# Fitting a minibinder to H/ACA ribonucleoprotein complex subunit 2

Let's begin on the surface the binder covered: a largely helical patch, bordered by strands and loops, where nonpolar side chains lay among charged ones. It belonged to H/ACA ribonucleoprotein complex subunit 2 from flowering plants (Mesangiospermae).

Here was the target: MGSDSEVEKSGQKEKKKVFALAPIAKPLAGKKLNKRIFKLVRRAAEKKCLKRGVKEVVKSIRRGQKGVCIIAGNISPIDVITHVPILCEDAEIPYIYVSSKEDLANAGATKRPTCCVLVQTKPAKGELSPEDQEKLKTDYDQVVSEVGEMASSMF

And here was the starting minibinder, 79 residues long: HSEEEEILRLVRGAIRRRMRYIRENINEEEKLREGLRRLLVMREYLKEIILIYPHNKEFKELKAEVDEVVKMAEEKLNQ

Predicted starting complex, target first:
Amino acid sequence: MGSDSEVEKSGQKEKKKVFALAPIAKPLAGKKLNKRIFKLVRRAAEKKCLKRGVKEVVKSIRRGQKGVCIIAGNISPIDVITHVPILCEDAEIPYIYVSSKEDLANAGATKRPTCCVLVQTKPAKGELSPEDQEKLKTDYDQVVSEVGEMASSMF
Amino acid sequence: HSEEEEILRLVRGAIRRRMRYIRENINEEEKLREGLRRLLVMREYLKEIILIYPHNKEFKELKAEVDEVVKMAEEKLNQ
């Protein structure tokens, strides 16, 4: 191994950068996609089609439920969230990061910072009106399509 | 039933499925590129996991397996 003078400073920044920019934080939504994600999350929350928090999201995925998973990229310690993207990859559930757990919580109609949510298109109980179902499905499909495009362009 | 053992079980399974997909599709360029991309994502997660559990040699051994398959896939794609 060669000189580590630049690596030492990069090492400290790399360590902090690894927590902030780790593979878990990729793909990260840009401005336009963020707006669509938060619109979708807000609508899903209003219609009780949203699972919040690591425990409920993991439980849903392990039970074979589908959706799109939105993960906060500013979580510390990172180990509380590490298995969520692995589960999503294995279950073929689209997922994407947003930069702020506070913004995610706001969109999800909760004041508690929320590290991840799973957006679904059917509520646990009852049915949505045809109009509400169409609106939710339209927002959902748009986000899933864009997340898929970003995942395909990585690497 | 530690969190570490659960993560190992999950990541090992996910990675081995991706490595198998690459081997099975080594001669179809489009599928090989997609398989490689998905394996590279898992390798980045594995790097983070190794930082969290630096004493667990099983994660490091799994990464060595991944590095071999990545090298194989990249060499095939560069032919």

Every complex was modelled, and every binding outcome was predicted rather than measured. Each mutant was made from, and compared with, the best design so far, which I'll call the baseline. All mutations were in the binder and came in pairs, so no outcome could be pinned on one alone.

## 1. A14Q and Y45V

A14Q in helix 1 and Y45V in helix 2 weakened predicted binding. Neither this mutant nor the starting design could be placed reliably on the target, so contacts offered no explanation. The start remained the baseline.

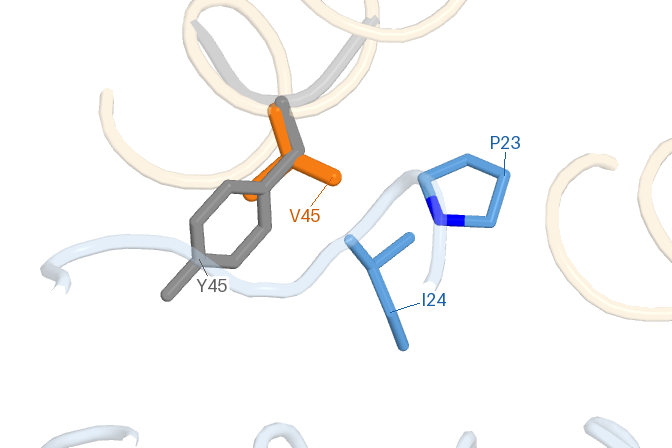
Y45V near target P23 and I24, with the old binder laid onto the new pose (old side chain gray, new orange, target residues blue). In every panel, a dashed line is a polar contact in that particular model; some don't hold up in repeat predictions, and the text doesn't count them.

## 2. I7L and R18K

With I7L and R18K, both in helix 1, the model suggested the binder might well bind far more avidly. A credible pose now emerged. L7 rested against target T82 and H83, while K18 lay against target E89 and hydrogen-bonded to its backbone. Both swaps preserved chemical character, so shape may have been what mattered. Both were carried forward.

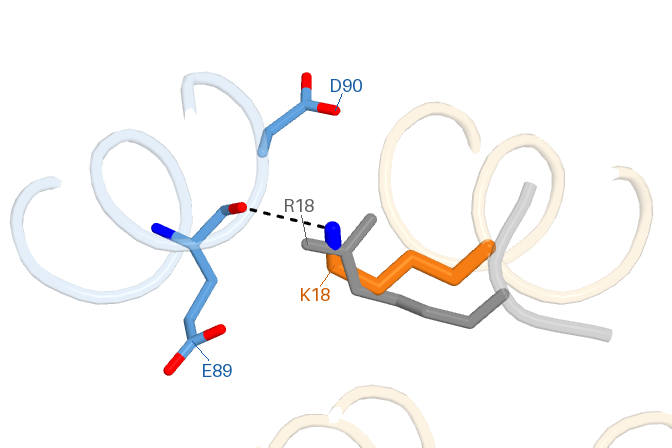
R18K beside target E89 and D90.

## 3. Y45L and I49Y

Y45L and I49Y, in helix 2, yielded a binder predicted to grip far more firmly than the baseline. L45 kept the packing against target I24, P85 and I86 but gave up tyrosine's hydrogen bond to target Y97. Y49 touched target T82, as isoleucine had, and added a hydrogen bond to its backbone.

Elsewhere, binder A14 gained contact with target I86, and binder R38 with target E89 and E92, though K18 lost its backbone bond. The gains plausibly outweighed the losses, and this became the baseline.

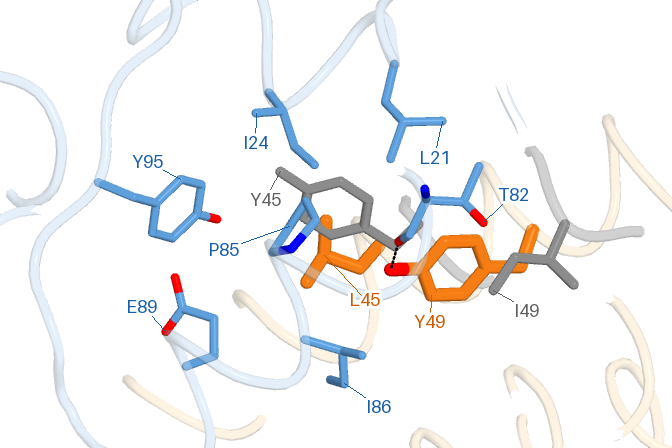
Y45L and I49Y among target I24, T82, P85 and I86.

## 4. R38W and L45I

With R38W and L45I, the modelled complex seemed far more loosely bound. R38 had formed a salt bridge with target E89, and L45 had covered the target's nonpolar I24, P85 and I86. The mutant had no dependable pose, so I can only suspect the lost charge or the altered branching.

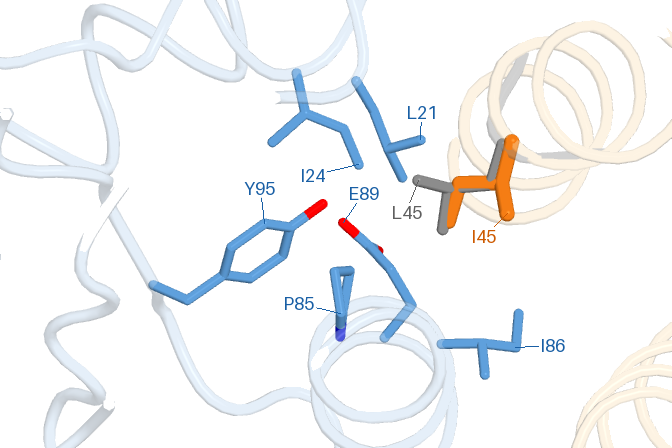
L45I laid onto the earlier pose, near target I24, P85 and I86.

## 5. L10D and V41I

Introducing L10D and V41I lowered the predicted affinity. L10 had only grazed the target, whereas D10 formed a salt bridge with target R62 and touched L87. I41 kept valine's contacts with target E89 and F155. Binder A14, however, slipped off target I86. Perhaps a charge beside nonpolar surface cost more than the bridge repaid.

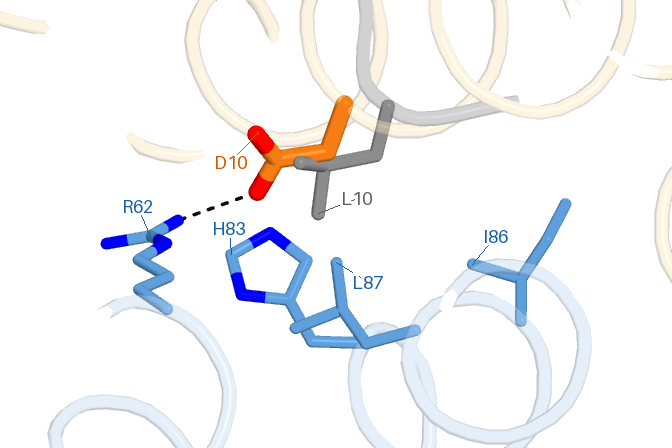
L10D near target R62, H83, I86 and L87.

## 6. A14K and Y49T

The predicted effect of A14K and Y49T on affinity was strongly detrimental. Little A14 had nestled against target I86 and D90, and Y49 had reached the backbone of target T82. No trustworthy pose remained, leaving only the guess that lysine was too long or threonine too short.

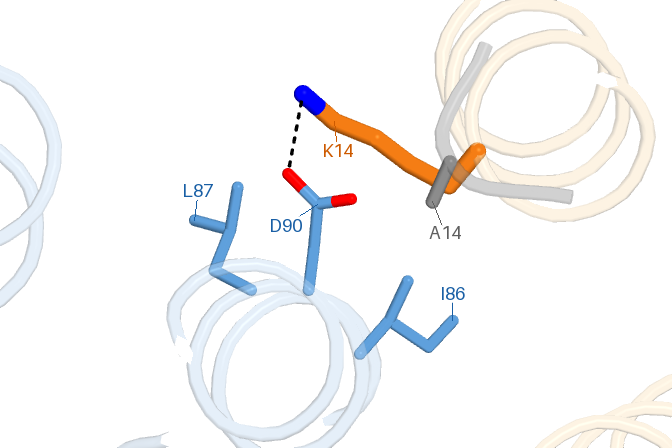
A14K near target I86, L87 and D90.

## 7. L10S and V11L

L10S and V11L greatly weakened computed binding. L10 had brushed target R62, H83 and I86; serine brushed only I86, which L11 contacted just as valine had. Binder A14 lost its packing on that same residue, so the larger L11 may have changed how helix 1 sat.

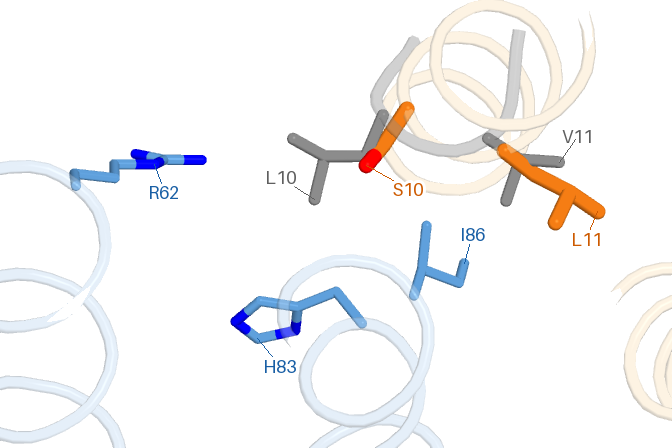
L10S and V11L facing target R62, H83 and I86.

## 8. L10D and E34K

With L10D and E34K, the prediction was that the binder might well bind less avidly. D10 again paired with target R62. E34 had sat near the like-charged target E92, while K34 found no lasting partner. Notice that the charges looked better on paper. Binder L7 lost contact with target T82, but the contacts explained little more.

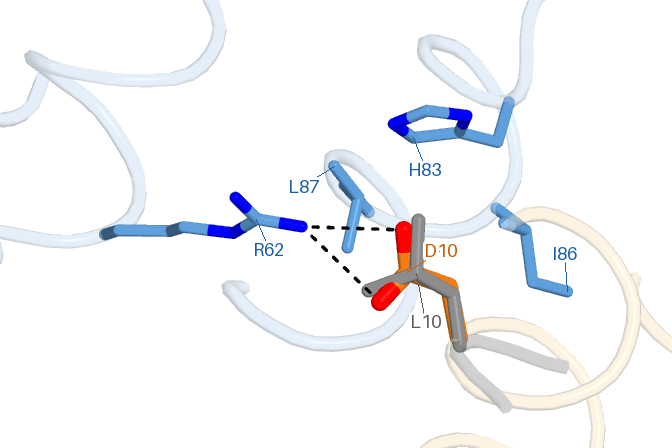
L10D beside target R62, H83 and L87.

## 9. Y49F and Y53L

Y49F and the loop mutation Y53L yielded a binder expected to grip less firmly than the baseline. In a shifted pose, F49 lay against target T82, H83 and I86 but lacked the hydroxyl that had bonded to the T82 backbone. L53 lost tyrosine's faint contact with target D79. Broader packing apparently did not make up for these losses.

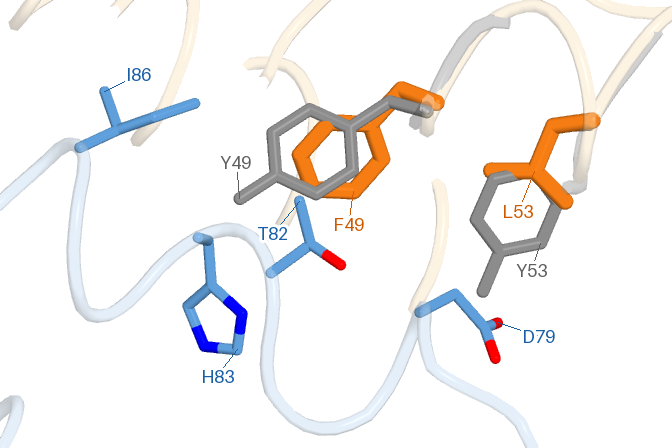
Y49F and Y53L near target D79, T82, H83 and I86, with the old binder laid onto the new pose.

## 10. A14L and L45D

With A14L and L45D, the computed complex seemed more loosely bound. The binder sat differently altogether. L14 met target P85, I86 and E89, where alanine had met I86 and D90. D45 left leucine's nonpolar patch for target K26, possibly because burying a carboxylate is costly.

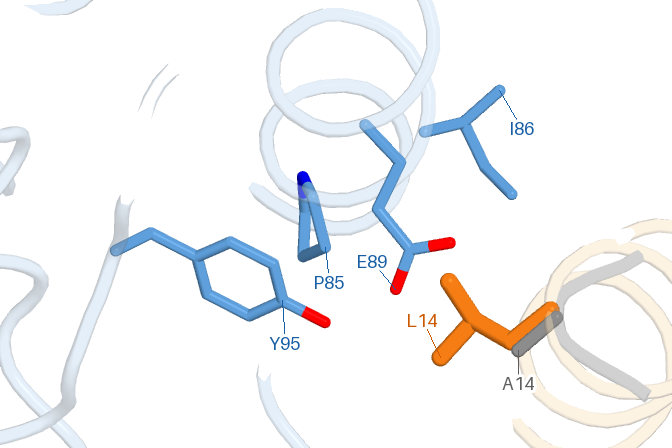
A14L near target P85, I86 and E89, with the old binder laid onto the new pose.

## 11. L10D and K18N

Introducing L10D and K18N sharply lowered the expected affinity. D10 bridged to target R62 once more, and N18 lost lysine's glancing contact with target E92. The pose shifted: binder R38 traded its salt bridge from target E89 to E92, and binder L7 and A14 lost packing. New ion pairs seemed a poor exchange for a well-seated helix.

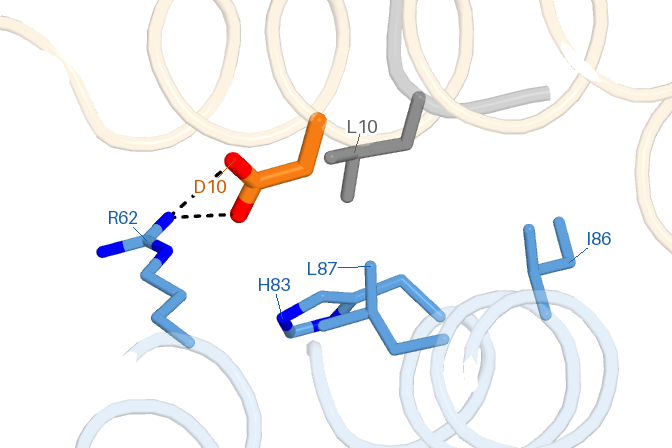
L10D with target R62, H83, I86 and L87.

## 12. A14R and R17H

The computed effect of A14R and R17H on affinity was severely detrimental. R17 had formed a salt bridge with target D90, and H17 made no stable contact. R14 took over that bridge while still touching target I86. The contacts left so large a drop unexplained, though crowding at position 14 was possible.

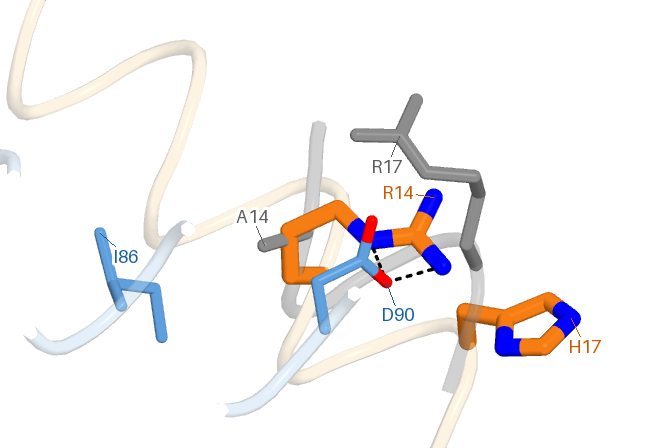
A14R and R17H near target I86 and D90.

## 13. R38N and V41Y

R38N and V41Y, in helix 2, greatly weakened predicted binding. N38 gave up arginine's salt bridge to target E89 and its packing on E89 and E92. Y41 kept valine's partners and also reached target Y95 and M154. That extra reach may have been too little compensation, or itself a poor fit.

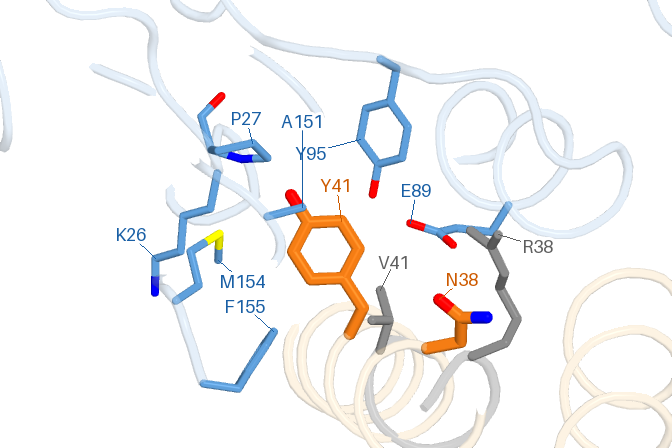
V41Y and R38N near target E89, Y95, M154 and F155.

## 14. L45Y and E48I

With L45Y and E48I, the modelling indicated that the binder might well bind more avidly. The restored Y45 covered leucine's patch plus target T82, and hydrogen-bonded to target Y97 and the backbone of I24. Where E48 had touched target P23, I48 settled against A20 and I24, a sensible match of nonpolar surfaces. Binder Y49 also gained a hydrogen bond to target T82.

So the earlier gain with Y45L need not have come from leucine. This mutant replaced mutant 3 as the baseline.

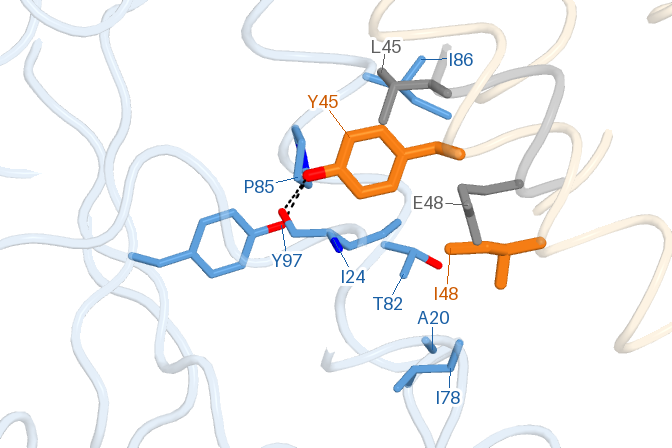
L45Y and E48I among target A20, I24, T82, P85, I86 and Y97.

## 15. V11Q and Y45E

V11Q and Y45E yielded a binder predicted to grip far less firmly than the new baseline. Q11 kept valine's contacts with target H83 and I86. E45 still touched target P85 and I86, but lost I24, T82 and tyrosine's hydrogen bonds. Both mutations put polar groups against nonpolar surface, probably at a cost.

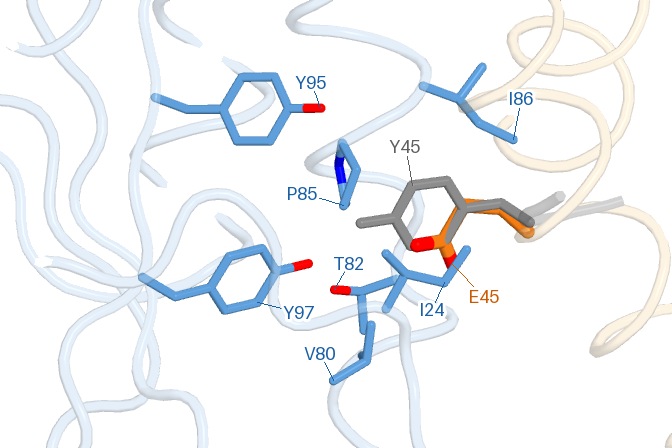
Y45E near target I24, T82, P85, I86 and Y97.

## 16. V11P and Y49W

With V11P and Y49W, the predicted complex seemed more loosely bound. P11 retained contact with target H83 and I86, although proline tends to strain a helix. W49 still hydrogen-bonded to target T82 and now touched I86, but lost tyrosine's bonds to the backbone of T82 and H83. Either change could have hurt.

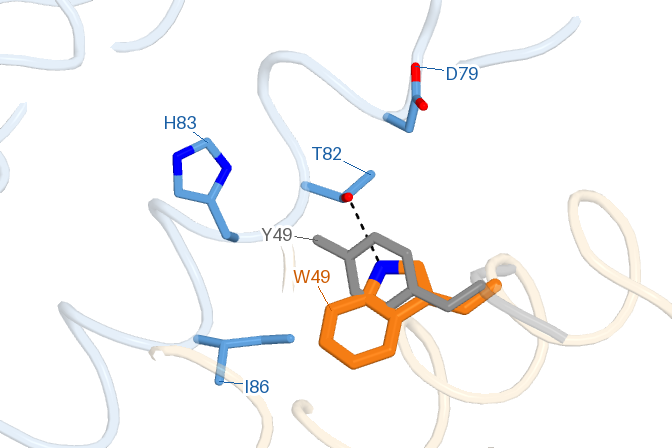
Y49W beside target T82, H83 and I86.

## 17. L40Y and Y49Q

Introducing L40Y and Y49Q kept the predicted affinity about the same. Y40 leaned on target F155, as leucine had. Q49 kept a hydrogen bond to target T82 but lost the backbone bonds. New salt bridges, from binder E3 and E6 to target K55 and R62 respectively, may have compensated. The baseline stayed.

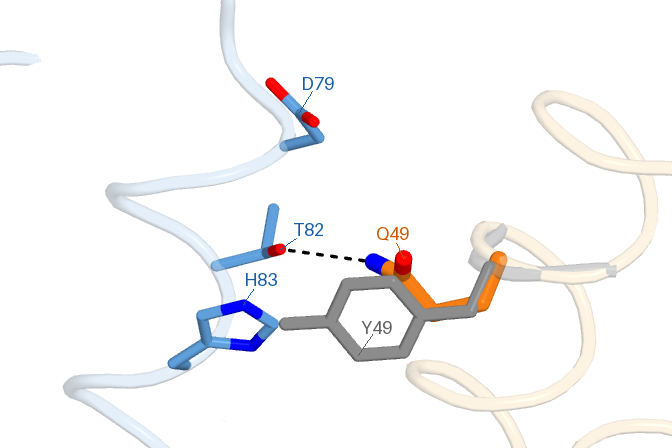
Y49Q near target D79, T82 and H83, with the old binder laid onto the new pose.

## 18. L40R and M42R

The expected effect of L40R and M42R on affinity was detrimental. R40 kept leucine's contact with target F155. M42 had rested against target I86, E89 and D90; R42 dropped D90 but gained a salt bridge and a backbone hydrogen bond with E89. Binder R38 lost its packing on target E89 and E92, suggesting that the arginines competed.

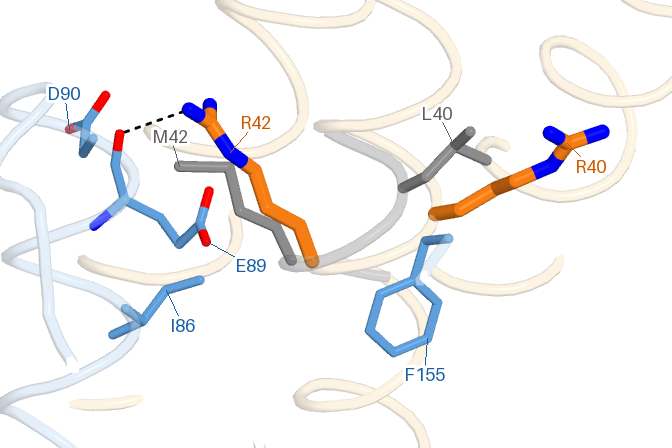
M42R and L40R near target I86, E89, D90 and F155.

## What the target wanted

The best design was mutant 14, predicted to bind far better than the start, with a confidently modelled interface. It carried I7L, R18K, E48I and I49Y, with tyrosine back at 45.

Its sequence was: HSEEEELLRLVRGAIRRKMRYIRENINEEEKLREGLRRLLVMREYLKIYILIYPHNKEFKELKAEVDEVVKMAEEKLNQ

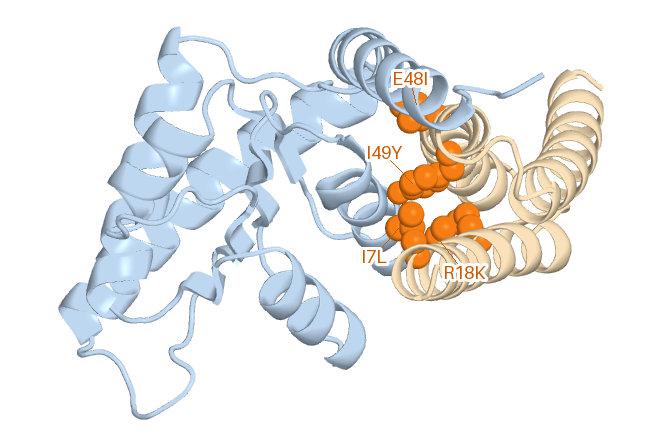
The final complex, target pale blue and binder pale orange, with side chains that differ from the start as orange spheres.

So what did the predictions favor? On binder helix 2, they favored Y45 covering target I24, P85 and I86 while bonding to Y97, with leucine also workable there, and nonpolar I48 against target A20 and I24. Position 49 suited a hydrogen-bonding partner for target T82: tyrosine, or glutamine in one pairing. Binder R38 paired with target E89, while nonpolar binder L40, V41 and M42 spanned the surface from target F155 to I86.

On helix 1, they favored nonpolar L7, L10 and V11 along target R62, H83 and I86, a small residue at 14, and R17 opposite target D90.

With the caution that mutations came in pairs, the predictions argued against acidic or beta-branched residues at 45, polar ones at 10, bulk at 14, arginine at 42, and replacing V11, R17 or R38. An added salt bridge was no guarantee of tighter predicted binding when existing packing was lost.